Q: The target is a eukaryotic EF-hand domain-containing protein.

Target sequence: MASNQCLNSEQWKKRTAKIELNETQKQEIKEAFDLFDVDGSGTINVKELKIAMQALGFLPKKEEIKKLIAEIDKEGIGTISFEDFFAIMSVKMSEKDEKEEILKAFKLFDDDDTGGITLNNIKRVAKELGENLTDGELQEMLDEADRDGDGEINEEEFLRMMQKTSLY

Starting minibinder: DRERERRSRIRFAISFLKEKMKKEKKETFKKIRKVIKKGKKGGGDDEEVEKEVKKMIEKLELKFVLRNFRFFVFMKRLEKKD

The two are predicted to dock like this:
């Protein structure tokens, strides 16, 4: 879409018209908006856009947020309608790349950035989440995923495993 | 047939896990709402609220991935004969 660098509200709606979200995705967008629309007015403050996007798992940068606000609140009212929010988030959700999302999750496990998920990385995550996994269970998880036997799970092995379960 | 039964068990487990993750996301949203309310009462430090929401979403992602990990092991156990 090299011909359109800045989209207004009507252009966002046109892009959304070609997108079919499932009911779960629609409900998630509604729930994120409702975090801030406590009065049921159908609008939220533009200052709340970044946090609402974060609740949906996006990490927009300041420049991106400023651009979005300028595109949808051209009149400077200071609010965003649900319709505008839904249009933006529909496009953003349709643009998600499964491989990139899985590799982001890899980095959350590999928090020491060694390029591999170790037994200690899995153990840390289990403890942070309050999961009661035995050392034997943790080792079995590592052994089943680690194809080359180096004691770590690399990005390729992790991607294969996540795609094979069909949960993403 | 044993293979047909295995496929049915895996498909059912996938549906069950997806529904459980949906419920956990809703619970996380309730926690996010509380954090947002506290931030407004505390004078509105938006950066601290943003950091807290990011941490909660990351924890939800970690829980999803760990569960996916355990499901992968479960699938492997079904392929093996005891």
């Amino acid at each position: 879409m090299a011909s359109n660098q800045c989209l207004n509200s009507e252009q966002w709606k046109k892009r959304t018209a070609k997108i079919e979200l499932n009911e779960t995705q629609k409900q998630e967008i509604k729930e994120a908006f409702d975090l801030f629309d406590v009065d049921g007015s159908g609008t939220i403050n533009v200052k709340e856009l970044k946090i609402a996007m974060q609740a949906l798992g996006f990490l927009p940068k300041k420049e991106e947020i400023k651009k979005l606000i300028a595109e949808i609140d051209k009149e400077g009212i200071g609010t965003i309608s649900f319709e505008d929010f839904f249009a933006i988030m529909s496009v953003k959700m349709s643009e998600k790349d499964e491989k990139e999302e899985i590799l982001k999750a890899f980095k959350l496990f590999d928090d020491d950035d060694t390029g591999g998920i170790t037994l200690n990385n899995i153990k840390r995550v289990a403890k942070e989440l309050g999961e009661n996994l035995t050392d034997g269970e943790l080792q079995e998880m590592l052994d089943e995923a680690d194809r080359d036997g180096d004691g770590e799970i690399n990005e390729e092995e992790f991607l294969r495993m996540m795609q094979k379960t069909s949960l993403y | 047939d044993r293979e047909r039964e295995r496929r049915s068990r895996i498909r059912f487990a996938i549906s069950f896990l997806k529904e459980k993750m949906k419920k956990e996301k809703k619970e996380t949203f309730k926690k996010i709402r509380k954090v947002i309310k506290k931030g407004k009462k505390g004078g509105g430090d938006d950066e601290e609220v943003e950091k807290e929401v990011k941490k909660m979403i990351e924890k939800l992602e970690l829980k999803f991935v760990l569960r996916n990990f355990r499901f992968f092991v479960f699938m492997k156990r079904l392929e093996k004969k005891d």

A: All structures and outcomes here are computational predictions, and none has been measured.

Q: The first step mutates the binder's phenylalanine 29 to tyrosine and phenylalanine 69 to threonine. What happens?

A: The pair is computed to be unfavorable. On the binder's first helix, Tyr29 keeps the old contacts and adds a hydrogen bond to the backbone of target Ala55. On the second, Phe69 sits among the target's Ile122, Met141, Ala145, Ile153 and Met161, whereas threonine reaches only the methionines. An underfilled hydrophobic pocket is the likely cost.

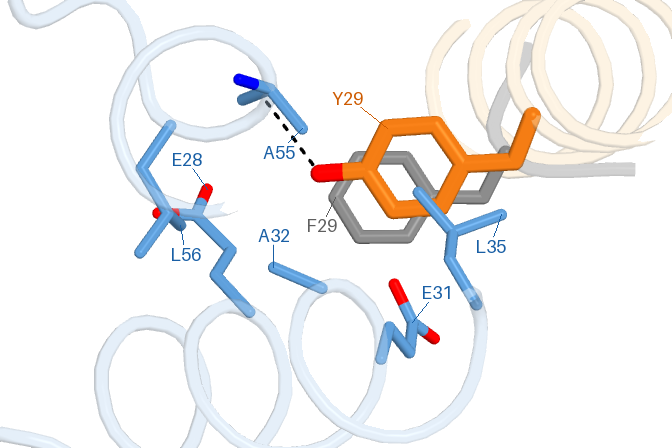
Phenylalanine 29 to tyrosine near target Glu31, Leu35 and Ala55, with the old side chain gray, the new one orange and target residues blue. In every panel, a dashed line is a polar contact in that particular model; the description keeps to bonds found in a majority of the models.

Q: What about glutamate 58 to leucine with glutamate 79 to glutamine?

A: The effect is computed to be neutral, so the start remains the running best. Both lie on the second helix. Leucine rests against target Leu108 as glutamate does, and position 79 has no consistent partner either way.

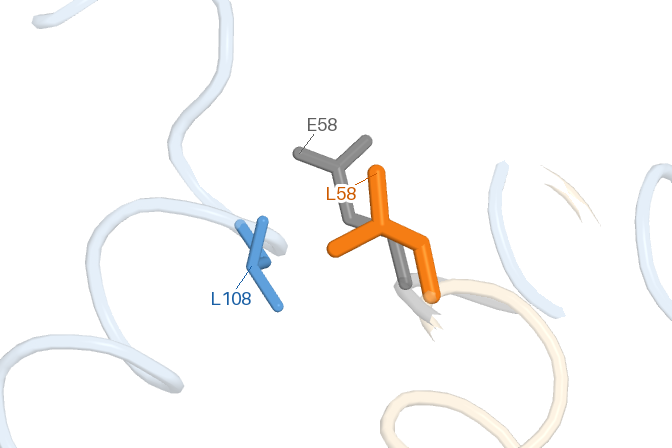
Glutamate 58 to leucine beside target Leu108.

Q: And phenylalanine 29 to arginine with lysine 40 to isoleucine?

A: Expected binding is about the same, and neither is kept. Arg29 trades hydrophobic contact with target Leu35 and Ala55 for salt bridges to Glu28 and Glu31. Further along the first helix, Ile40 gives up lysine's salt bridge to target Glu48. The gains and losses may cancel.

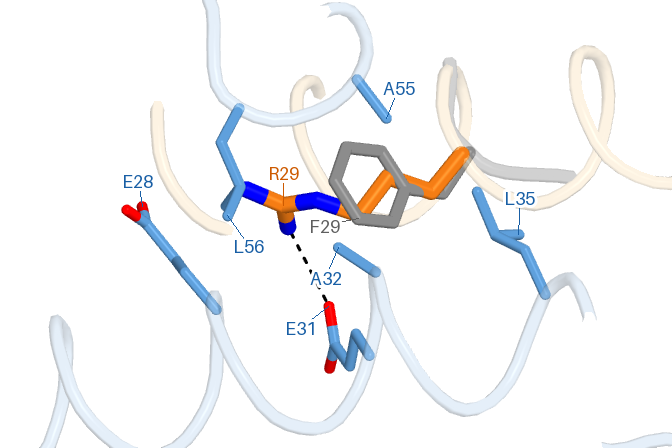
Phenylalanine 29 to arginine near target Glu28, Glu31 and Leu35.

Q: How do valine 65 to isoleucine and arginine 70 to leucine fare?

A: This design is expected to be a weaker binder than the start. On the second helix, Ile65 retains valine's contacts with target Phe109, Phe158 and Met162 and adds Ala105. Leu70 still meets target Leu133 and Met141 but cannot make arginine's salt bridge to Glu131. Either crowding at 65 or the missing charge could be responsible.

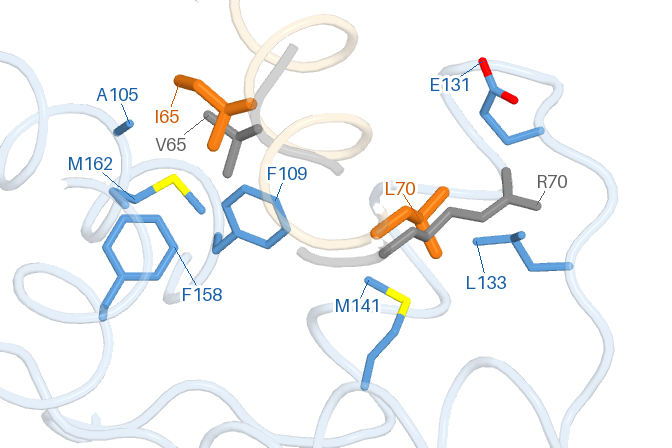
Valine 65 to isoleucine and arginine 70 to leucine, with target Phe109, Glu131, Met141 and Phe158.

Q: Next come isoleucine 32 to glutamate and arginine 77 to valine.

A: Together they are computed to be unfavorable. Glu32, on the first helix, loses isoleucine's packing against target Leu35 and puts a charge near a hydrophobic patch. Val77, late in the second helix, loses the salt bridge to target Glu140. Both plausibly hurt.

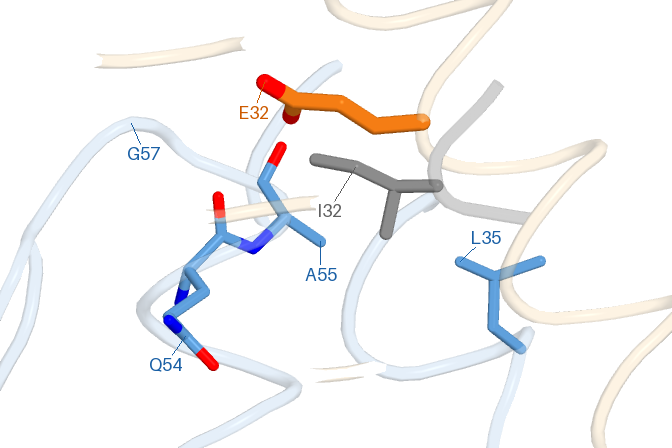
Isoleucine 32 to glutamate near target Leu35, Gln54 and Ala55.

Q: What comes of lysine 18 to threonine with methionine 75 to histidine?

A: A weaker binder is expected, so the start still stands. Lys18 on the first helix and Met75 on the second lie against the target's C-terminal residues Leu167 and Thr165, respectively. Threonine makes no lasting contact, and histidine only grazes target Lys164. Long, flexible side chains may reach this tail more easily.

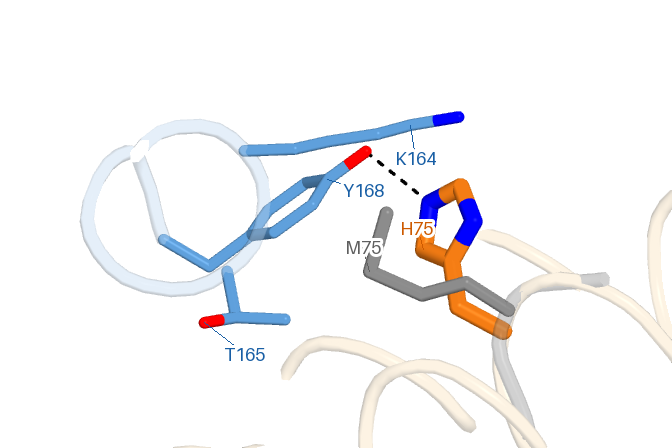
Methionine 75 to histidine near target Lys164 and Thr165.

Q: And glutamate 61 to lysine with phenylalanine 69 to asparagine?

A: That combination is computed to be strongly unfavorable. On the second helix, Lys61 finds a salt bridge to target Glu101 but loses glutamate's contact with Leu108 and hydrogen bond to Tyr168. Asn69, like threonine, reaches only the pocket's methionines. A small polar group probably suits this nonpolar hollow poorly, though Lys61 may share the blame.

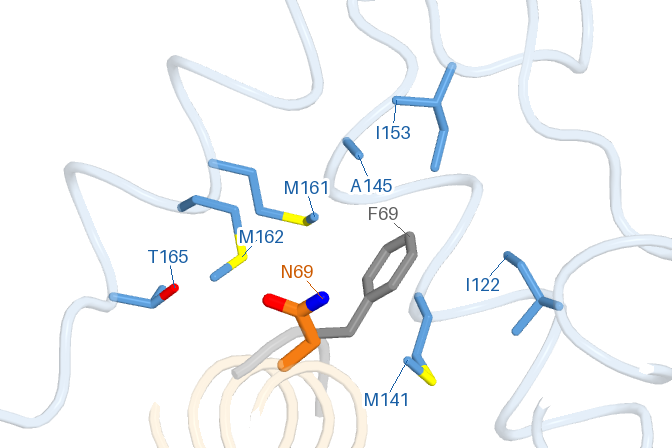
Phenylalanine 69 to asparagine among target Ile122, Met141, Ala145, Ile153 and Met161.

Q: What happens with isoleucine 14 to arginine and asparagine 68 to isoleucine?

A: The result is expected to be a stronger binder and becomes the running best. On the first helix, Arg14 keeps the contact with target Leu167, adds Ser166 and hydrogen bonds to the backbone of Thr165. On the second, Ile68 gives up asparagine's hydrogen bond to Thr165 but still touches it, Met162 and Leu167, and adds Tyr168. They appear to hold the target's tail better, though their shares cannot be separated.

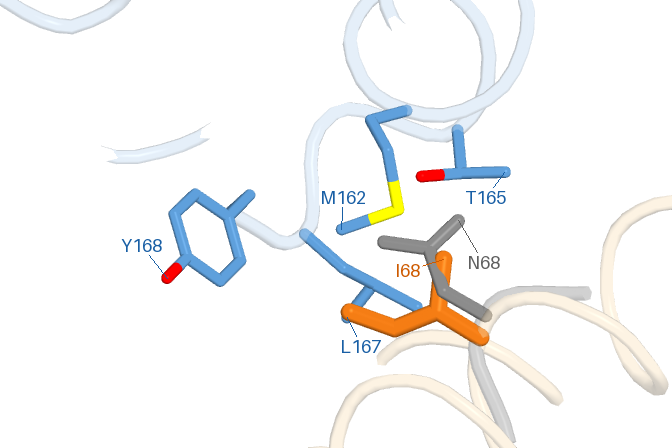
Asparagine 68 to isoleucine beside target Met162, Thr165, Leu167 and Tyr168.

Q: On that design, what do glutamate 61 to leucine and lysine 80 to arginine do?

A: They are computed to make little difference and are dropped. Leu61 loses the hydrogen bond to target Tyr168 while packing against Ala105 and Leu108. Near the binder's end, Arg80 pairs with target Glu140 as well as lysine's partner, Glu144. An extra salt bridge evidently does not guarantee a gain.

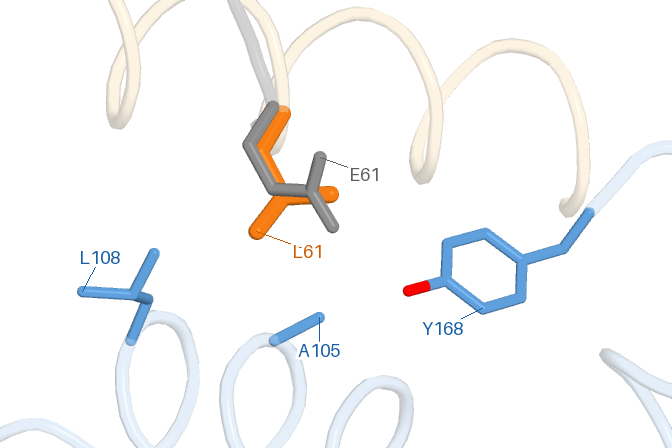
Glutamate 61 to leucine near target Ala105, Leu108 and Tyr168.

Q: How about arginine 33 to isoleucine with phenylalanine 69 to tryptophan?

A: This step is computed to be favorable, and both mutations join the running best. On the first helix, Ile33 settles against target Leu35, which arginine only brushes in the preceding design. Trp69 keeps phenylalanine's contacts with target Met141, Ile153 and Met161 and extends to Phe109, Ile117, Ile122, Ala145 and Phe158. It also hydrogen bonds to the backbone of Met141. The larger ring seems to fill the pocket better while satisfying its own polar NH.

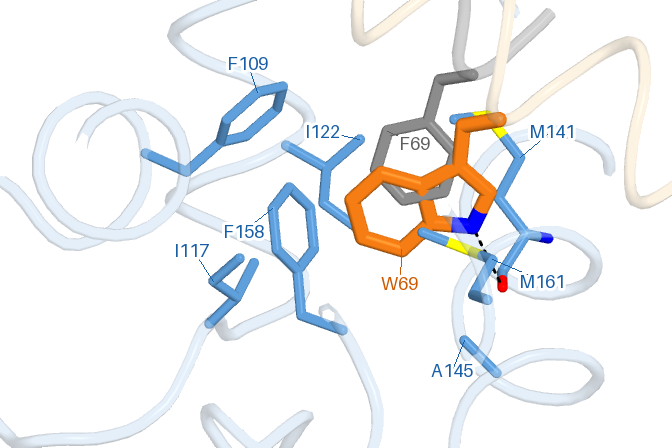
Phenylalanine 69 to tryptophan among target Phe109, Ile117, Ile122, Met141 and Phe158.

Q: From there, what about phenylalanine 29 to arginine with valine 65 to threonine?

A: Predicted binding hardly moves, so neither is carried forward. Arg29 leaves target Ala55 and forms a salt bridge with Glu31. Threonine, shaped much like valine, preserves the contacts with target Phe109, Phe158 and Met162 and adds Ala105, which may explain why its hydroxyl is tolerated.

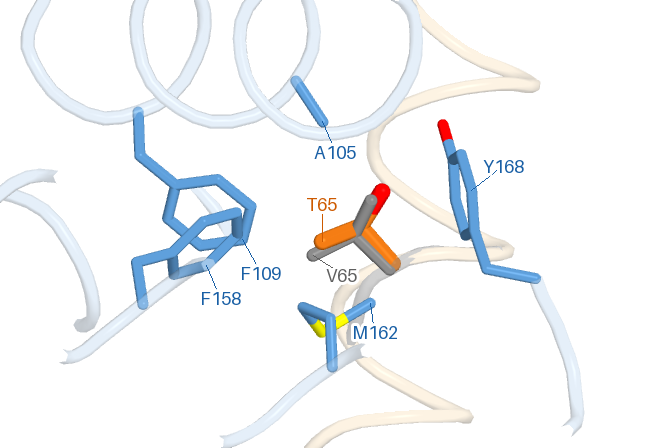
Valine 65 to threonine near target Ala105, Phe109, Phe158 and Met162.

Q: And isoleucine 32 to valine with lysine 76 to asparagine?

A: The computed outcome is neutral, leaving the running best in place. Valine touches target Ala55 just as isoleucine does. On the second helix, Asn76 hydrogen bonds to target Glu144 and removes a positive charge near Arg147 and Lys164. Any relief may be offset by binder Arg70 losing its salt bridge to target Glu131.

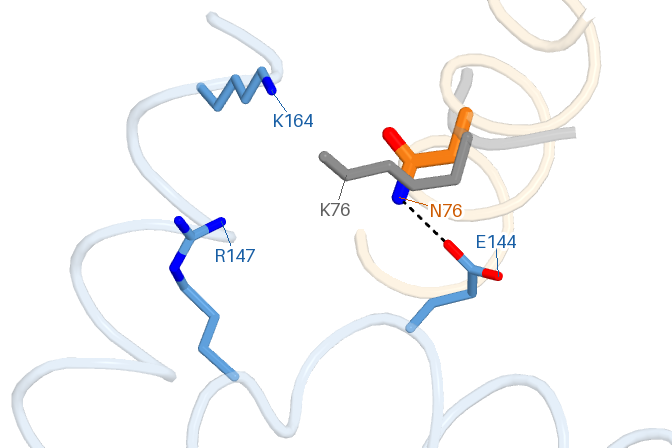
Lysine 76 to asparagine near target Glu144, Arg147 and Lys164.

Q: What follows from phenylalanine 29 to tryptophan with lysine 63 to asparagine?

A: The design is expected to bind about as well as the running best, which stays. Trp29 shifts from target Glu28 and Glu31 toward Leu35, Ile51 and Gln54, while binder Ile36 loses target Leu35 and Phe36. Packing thus seems redistributed. On the second helix, Asn63 touches target Leu129 as lysine does.

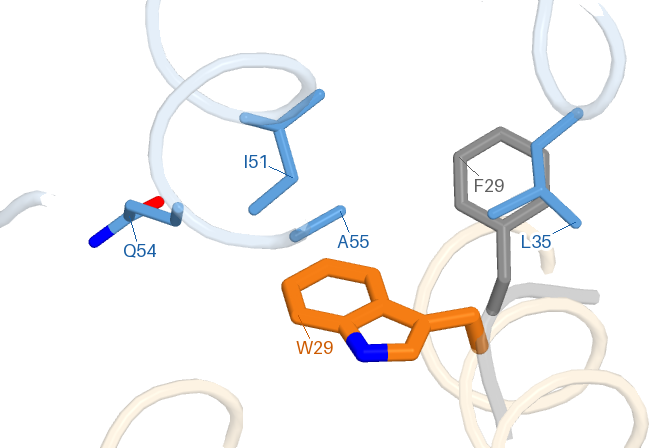
Phenylalanine 29 to tryptophan near target Leu35, Ile51, Gln54 and Ala55, with the old binder overlaid on the new pose.

Q: What about isoleucine 33 back to arginine, with leucine 62 to methionine?

A: No real change is computed, and neither is adopted. Arg33 lies against target Leu35 as isoleucine does, and Met62, on the second helix, matches leucine's contacts with target Leu108, Phe109 and Val125. This suggests that Trp69 drives the earlier gain, although Met62 could mask a loss.

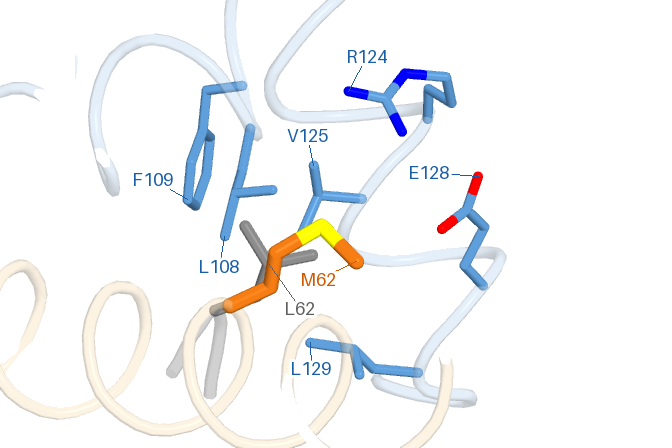
Leucine 62 to methionine near target Leu108, Phe109 and Val125.

Q: And valine 65 to proline with arginine 70 to alanine?

A: A weaker binder is the expected result, so both are discarded. Pro65 loses target Phe158 and Met162, and proline tends to disrupt a helix. Ala70 forfeits the salt bridge to target Glu131 and most of arginine's packing against Leu133 and Met141. Either could account for the decline.

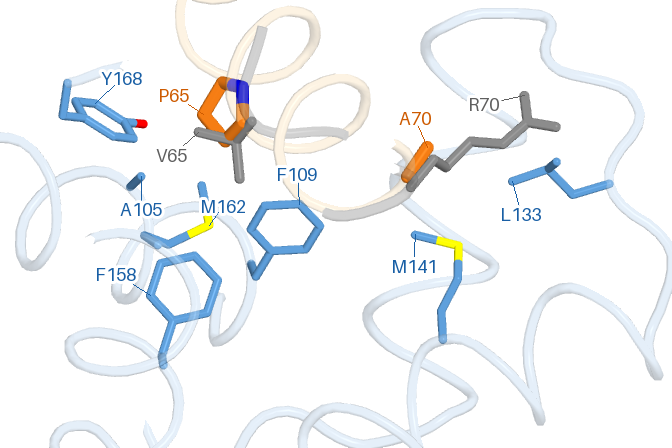
Valine 65 to proline and arginine 70 to alanine, with target Phe109, Leu133, Met141 and Phe158.

Q: Which design is best overall?

A: The one carrying Arg14, Ile33, Ile68 and Trp69. It is expected to be a much stronger binder than the start, and its interface is confidently predicted.

Final sequence: DRERERRSRIRFARSFLKEKMKKEKKETFKKIIKVIKKGKKGGGDDEEVEKEVKKMIEKLELKFVLRIWRFFVFMKRLEKKD

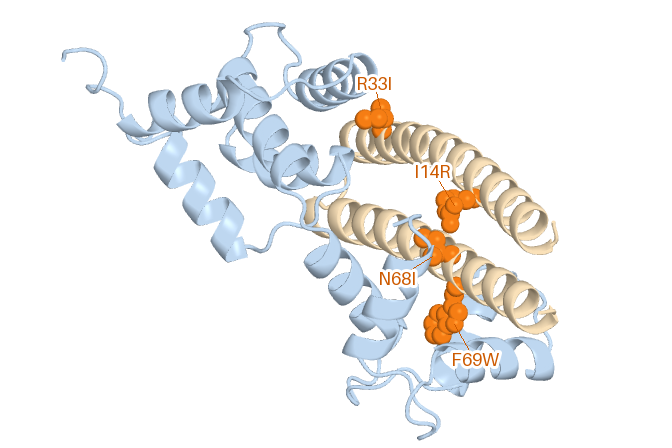
The final complex, with the target pale blue, the binder pale orange and side chains that differ from the start as orange spheres.

Q: What does this target want from a binder?

A: The predictions favor a hydrophobic face on the binder's second helix, built on Leu62, Val65, Leu66 and a large aromatic at 69, with tryptophan the best tried. Binder Arg14 and Ile68, supported by Lys18 and Met75, suit the target's tail. Positive side chains at binder 70, 77 and 80 match target Glu131, Glu140 and Glu144. On the first helix, nonpolar residues at 32 and 36 suit the patch around target Leu35 and Ala55, while 29 and 33 seem permissive.

Since every mutation comes with a partner, the cautions are inferences. The predictions argue against small polar residues at binder 69, proline at 65, a negative charge at 32, and replacing arginine at 70 or 77 with shorter nonpolar side chains.